Client: The target is an IgE-binding protein from Eurotiales, or possibly one domain of it: MKTFIASLALPLLAAAAPTSQAPAANPSFGVVAIRSGSGIQYASLNAAGQKFYLGGTTTSYCPSETVQNCPPGDQTIIAPGGNALDVEVPGGQQIYVDPTGAVSFTQAHSAAMPQGSIVGEFAYETEGDAAHWTFKGDGLLACPTTDNRYQVFAPIENLKVPSGNKDDCLGFSARAFTYSGSTPAWQYI

The starting minibinder has 91 residues: MKIEKGDIIEVKIKGKWFKFKVKSVWVPKEQPDALIYSLINLTTDDNDKYPYLLDEDEKGKFYVGVIEFKDGKLKIWKPQLKDDEIRKIEN

Here is the predicted structure of the unmutated complex.
């Protein structure tokens, strides 16, 4: 029998002053998948093709002819609050759930998304020293594809997943890790 | 073996033993029989660079994850531990 509850007899001391610059209460963050014993354990979240994947690589673009000091664009970082990507492109890129349940993002310079898309339901939630990217308080689904990646879906009622069978998907906790670098991409694609 | 917050454990990584203090334990909502441990590396002074995790699956198998932000980039590696590559230090 696994013991979940750690001893929490820590004293309630008067708060020590912060020793240095405290991180933002609502940081930018990267995501790794938590599903112990599975092939997706610690897999990084990657934006690609207006979708999100575990595995593969992040896909981004920066117009170097007109933008000085293009960011590297090789990491997928979510903006504070969990409902947008952390990008420099004006207008940003919003994260949404399309009618199939696929976690998706808008193209640069566009708010277009399929009819029936769900917006604004992601959150950055903390518990102790862990932080998670949640959809309506829940984790996400990793659904297998044919190209050695898992596509990320939100757990909605009427999923339409790449294999055609939602039971092929793995549930996972989207563990968030604070990102404190400069804005990591111009835009994701 | 039962691992709890505040325990000292040793983990063999690439042929070397590292000592960790267990900082926290949490249960993933999506995998309620698994345990995830946040660790403080006591052997090297690199905890502000590398978040160390240990996970225990529902069969009691252990995996160690090191999450590295090198030059602002996320880098991960995750060996499964053999039974003789992890041990709890009793006081």
């Amino acid at each position: 029998m696994k013991t979940f509850i750690a001893s929490l007899a820590l004293p309630l001391l008067a708060a020590a002053a912060p020793t240095s610059q405290a991180p933002a209460a609502n940081p930018s963050f990267g995501v790794v998948a938590i599903r112990s014993g599975s092939g997706i354990q610690y897999a990084s979240l990657n934006a690609a093709g207006q979708k999100f994947y575990l595995g593969g690589t992040t896909t981004s673009y920066c117009p170097s002819e007109t933008v000085q000091n293009c960011p590297p664009g090789d990491q997928t970082i979510i903006a504070p609050g969990g409902n947008a990507l952390d990008v420099e492109v004006p207008g940003g890129q919003q994260i949404y759930v399309d009618p199939t349940g696929a976690v998706s993002f808008t193209q640069a310079h566009s708010a277009a998304m399929p009819q029936g898309s769900i917006v604004g339901e992601f959150a950055y939630e903390t518990e102790g020293d862990a932080a998670h990217w949640t959809f309506k308080g829940d984790g996400l689904l990793a659904c297998p594809t044919t190209d050695n990646r898992y596509q990320v879906f939100a757990p909605i009622e009427n999923l339409k997943v790449p294999s055609g069978n939602k039971d092929d998907c793995l549930g996972f906790s989207a563990r968030a890790f604070t990102y404190s670098g400069s804005t990591p991409a111009w835009q994701y694609i | 073996m039962k691992i709890e917050k505040g325990d000292i454990i040793e983990v063999k990584i690439k042929g070397k033993w590292f000592k960790f203090k267990v900082k926290s334990v949490w249960v993933p909502k999506e995998q309620p029989d698994a345990l995830i441990y946040s660790l403080i590396n006591l052997t090297t002074d690199d905890n502000d660079k590398y978040p160390y995790l240990l996970d225990e699956d529902e069969k009691g198998k252990f995996y160690v994850g090191v999450i590295e932000f090198k030059d602002g980039k996320l880098k991960i590696w995750k060996p499964q531990l053999k039974d003789d590559e992890i041990r709890k230090i009793e006081n």

Where does it sit?

Consultant: Against target strands carrying I34, S173 and F177, and a target loop running through S36, Q41 and Y42. Every structure and binding effect here comes from computation, not from a laboratory measurement. Each design is built on, and compared with, the best so far, called the reference.

Client: Binder D55, on strand 4, hydrogen-bonds to target S36, Q41 and Y42. How would you describe the impact of D55W on binding?

Consultant: Strongly negative, the prediction says. No reliable binding pose emerges. Tryptophan probably cannot fit this polar niche or reproduce the carboxylate's hydrogen bonds.

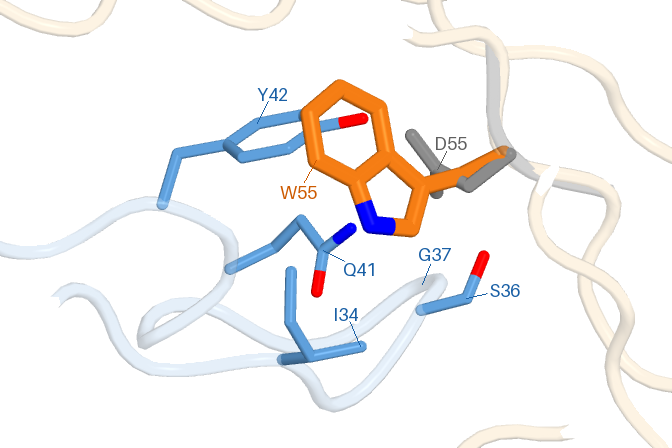
D55W is overlaid on the reference pose, with the old side chain gray, the new one orange and target residues, including S36, Q41 and Y42, blue. Only one of the repeated predictions is pictured each time, with dashes for its possible hydrogen bonds; the text counts only contacts that most of the models share.

Client: In the binder's loops, K2 has no steady contact, E30 hydrogen-bonds to target G139 and S173, and Q31 lies against target R35 while bonding to the S36 backbone. Could K2I, E30R and Q31M give a tighter hold?

Consultant: No, a much looser predicted hold, with no dependable placement. Reversing one charge and removing an amide may undo the loop's bonds, though no single substitution can be blamed.

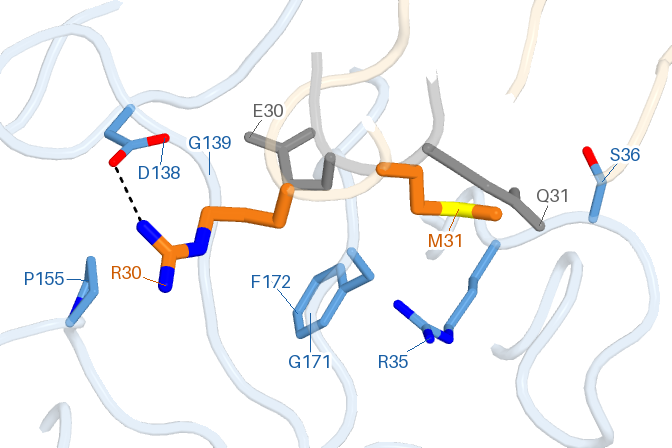
E30R and Q31M appear near target R35, S36 and G139.

Client: Binder Q31 and D55 both bond to target S36, and binder I76 rests on target Y42. Do Q31I, D55W and I76V weaken or strengthen the grip?

Consultant: They greatly weaken the modelled grip, leaving the pose uncertain. D55W does that alone, so we learn little about its companions.

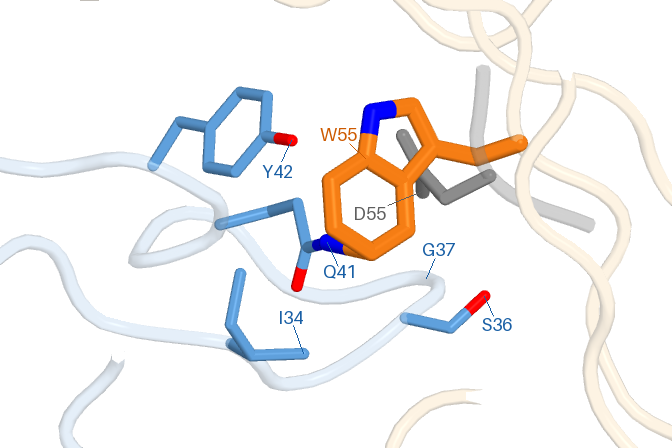
D55W is shown beside target S36, Q41 and Y42.

Client: Binder P79, on strand 6, has no lasting target contact. Up, down, or flat: how does P79G affect binding?

Consultant: Up, as computed, so P79G enters the reference. Glycine makes no steady contact either, but binder D57 now meets target G37, and binder F69 meets target T178. Removing proline's rigid ring may let the strand settle better.

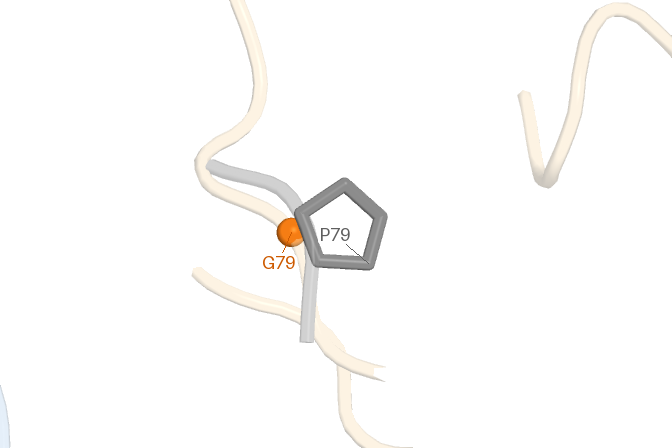
P79G is shown with no target residue close enough to draw.

Client: Binder A34 grazes target S36, binder I67 touches target F177, and binder K78 bonds to the target's Q41 backbone while lying on Y42. What is the impact of A34T, I67V and K78L?

Consultant: Very negative, by prediction. Binder T34 and V67 keep the old contacts, and L78 touches target Q41 and Y42 without the hydrogen bond. Binder D55 also loses some packing, and D57 its backbone bond to target S36. Losing lysine's amine may loosen this region, but that change is not isolated.

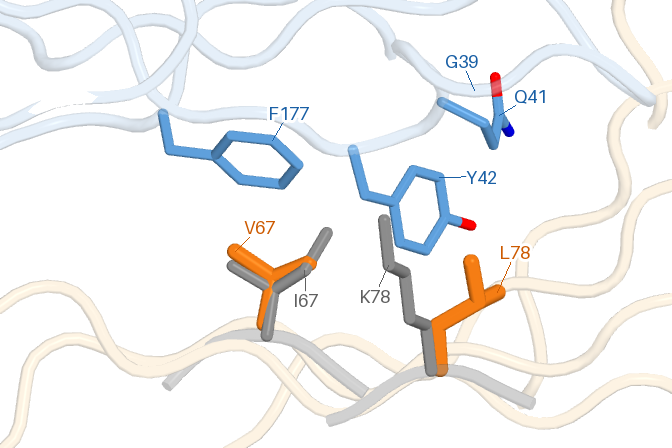
K78L and I67V appear with target Q41, Y42 and F177.

Client: Could D55L, replacing the aspartate bonded to target S36, Q41 and Y42, tighten the hold?

Consultant: No, a far looser hold is expected, without a credible pose. Leucine is much nearer aspartate's size than tryptophan is, which suggests that lost polarity matters beyond bulk.

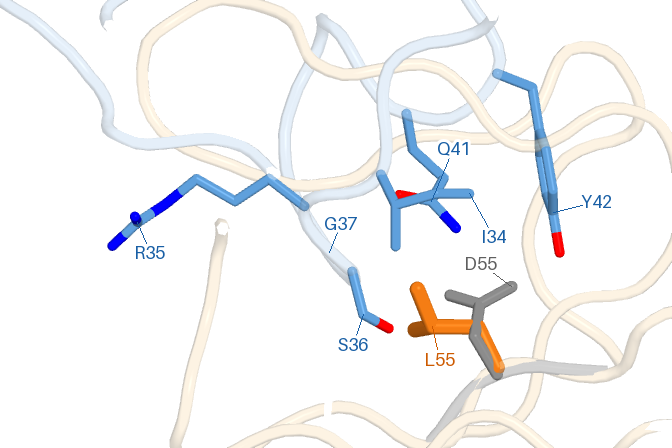
D55L is overlaid on the reference pose near target S36, Q41 and Y42.

Client: Binder E56 only brushes target S36, while binder V66 and N91 have no steady target partners. Do E56K, V66I and N91Q weaken or strengthen the grip?

Consultant: They strengthen the predicted grip, and all three join the reference. Their own contacts are unchanged, while binder E30 gains packing against target S173 and binder F69 leaves target T178. These shifts do not clearly explain the gain.

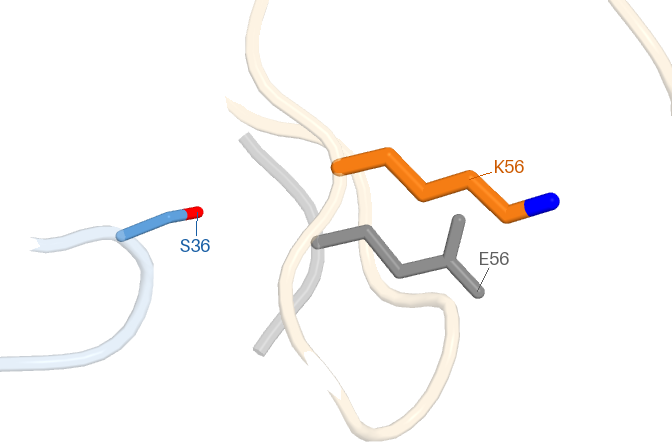
E56K is shown beside target S36.

Client: Binder Q31 and K78 bond to the target backbone at S36 and Q41, and binder G72 skims target D74, Q75 and Y179. Up, down, or flat for Q31H, G72Y and K78Q?

Consultant: Far down, in the prediction, and the binder finds no convincing position. Disturbed backbone bonds or crowding by tyrosine could each contribute.

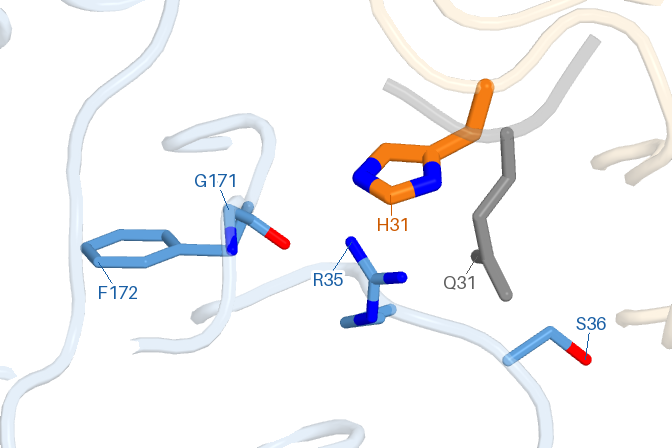
Q31H is overlaid on the reference pose near target R35 and S36.

Client: Binder E30 bonds to the target's G139 backbone and S173, and lies along G171 and F172. How would you describe the impact of E30D?

Consultant: Negative, going by the model. Binder D30 forms a salt bridge with target R35 and bonds to the target's F172 backbone, but gives up both original hydrogen bonds. Since the charge is unchanged, glutamate's extra reach seems to matter.

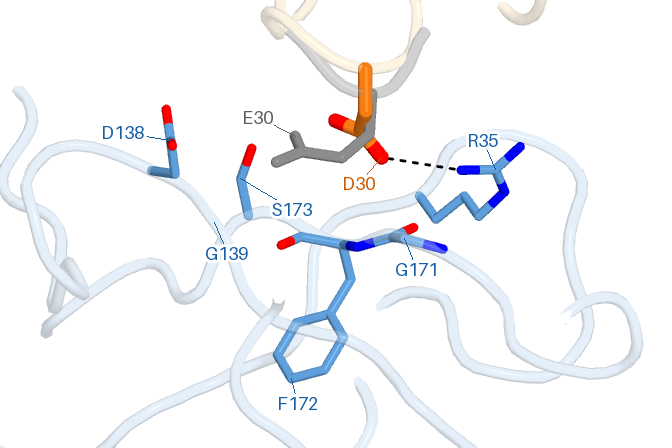
E30D appears among target R35, G139, F172 and S173.

Client: Binder D57 nestles against target S36 and G37, bonding to S36 through its own backbone. Could D57L give a tighter hold?

Consultant: No, the computed hold is much looser, with no trustworthy pose. Leucine has the same backbone, so perhaps its greasy, branched side chain suits this polar loop poorly.

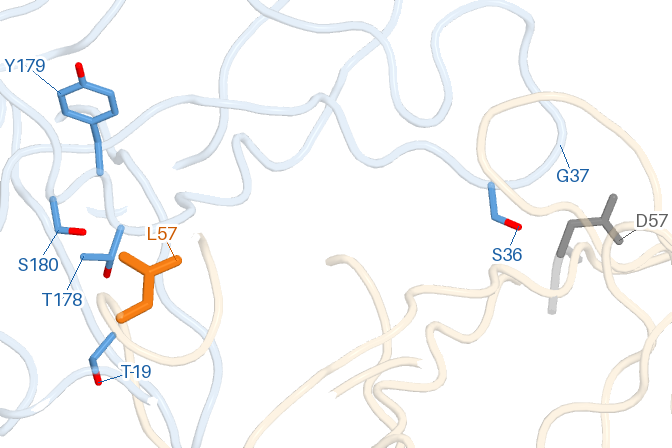
D57L is overlaid on the reference pose near target S36 and G37.

Client: Binder E30 bonds to target G139 and S173, binder Q31 bonds to target S36, and binder I76 touches target V32, Y42 and S44. Do E30D, Q31N and I76V weaken or strengthen the grip?

Consultant: They sharply weaken the expected grip. Binder D30 and N31 scarcely reach the target, V76 keeps only target Y42, and binder D57 loses its backbone bond. Each side chain is one carbon shorter, so lost reach is plausible, though only E30D has been examined alone.

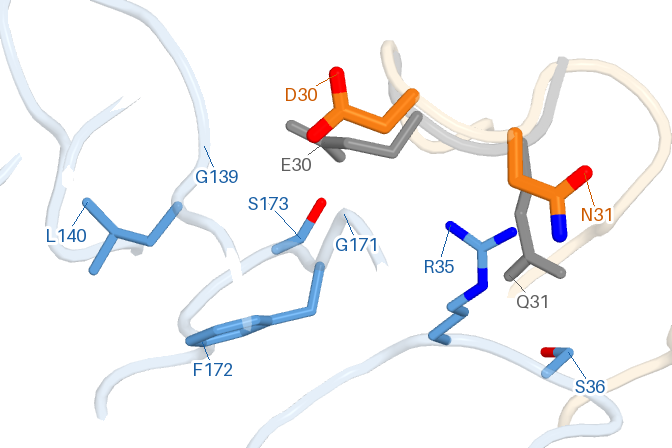
E30D and Q31N appear with target S36, G171 and F172.

Client: Binder Y50 sits in a loop without steady target contact. Up, down, or flat for Y50K?

Consultant: Up, by prediction, and Y50K is carried forward. The lysine has no steady partner either. Binder E30 gains a backbone bond to target R35 and binder I67 reaches target Y42, while contacts including binder S38's bond to target R175 disappear. The benefit looks indirect, and its cause is unclear.

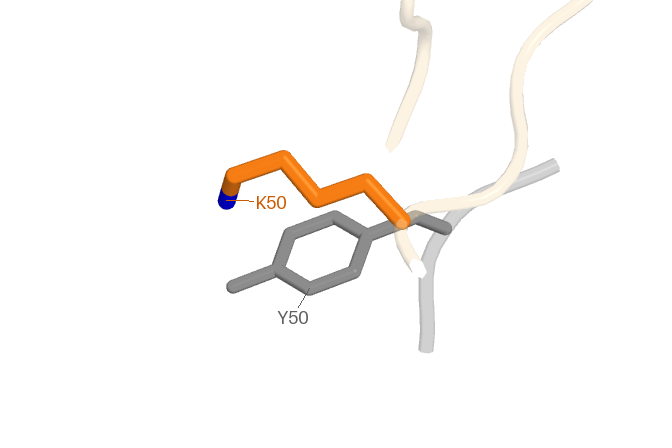
Y50K is shown with the old binder overlaid on the new pose and no target residue close enough to draw.

Client: Binder D55 still bonds to target S36, Q41 and Y42. What impact does D55N have?

Consultant: A strongly negative one, as modelled. Binder N55 bonds only to target Y42, and binder D57 loses its bond to target S36. Asparagine keeps the shape, so this network probably needs the charge or both accepting oxygens.

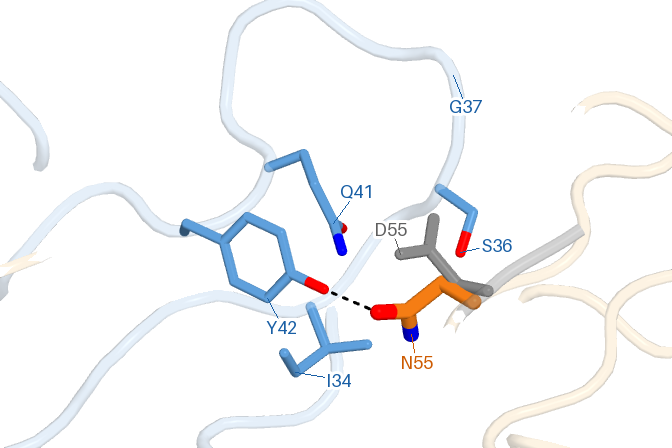
D55N is shown beside target S36, Q41 and Y42.

Client: Binder F69, on strand 5, lies against target I77, F177, T178 and Y179. Could F69K tighten the hold?

Consultant: No, the predicted hold stays similar, and the reference keeps F69. Lysine still touches target F177 and adds a hydrogen bond to target T178, perhaps offsetting the lost ring.

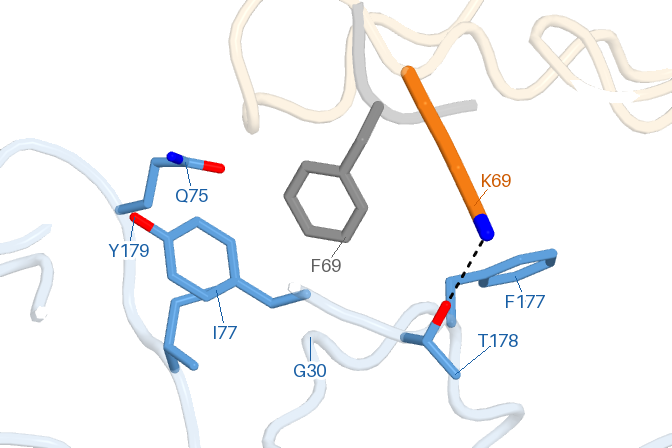
F69K appears with target I77, F177, T178 and Y179.

Client: Binder G65 grazes target Y42, binder I67 contacts target V32, Y42 and F177, and binder K73 pairs with target D74. Do G65F, I67L and K73L weaken or strengthen the grip?

Consultant: They greatly weaken the computed grip. Binder F65 reaches target Q41 and Y42, but binder L67 keeps only target Y42, and the salt bridge goes. Binder E30, D55 and D57 each lose a hydrogen bond, although E30 gains another. The new ring may wedge the surfaces apart, but the three effects cannot be separated.

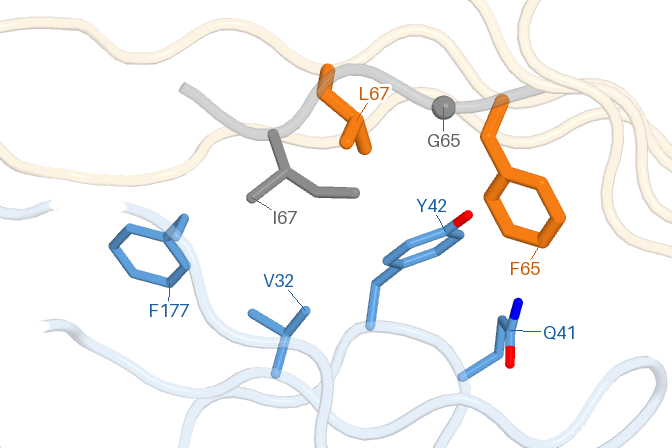
I67L and G65F appear with target V32, Q41, Y42 and F177.

Client: Which design is best overall?

Consultant: The one carrying Y50K, E56K, V66I, P79G and N91Q. It is predicted to bind far better than the start, with a confidently modelled interface: MKIEKGDIIEVKIKGKWFKFKVKSVWVPKEQPDALIYSLINLTTDDNDKKPYLLDKDEKGKFYVGIIEFKDGKLKIWKGQLKDDEIRKIEQ

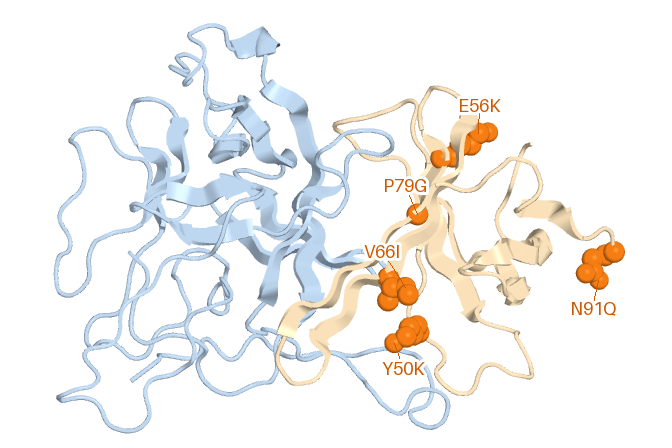
The final complex shows the target in pale blue, the binder in pale orange and the substituted side chains as orange spheres.

Client: What does this target want from a binder?

Consultant: The predictions favor aspartate at binder position 55 for target S36, Q41 and Y42, aspartate over leucine at binder 57, and glutamate's reach at binder 30 for target G139 and S173. Less certainly, since the evidence comes from combined substitutions, they favor binder Q31 and K78 for bonding to the target backbone, I67 and I76 for hydrophobic packing around target Y42, and binder K73 opposite target D74. Binder position 69 accepts phenylalanine or lysine against target F177.

They disfavor making the polar anchors greasy, neutralizing binder D55 or shortening binder E30. The predicted gains all come from positions with little or no target contact, with those anchors left in place.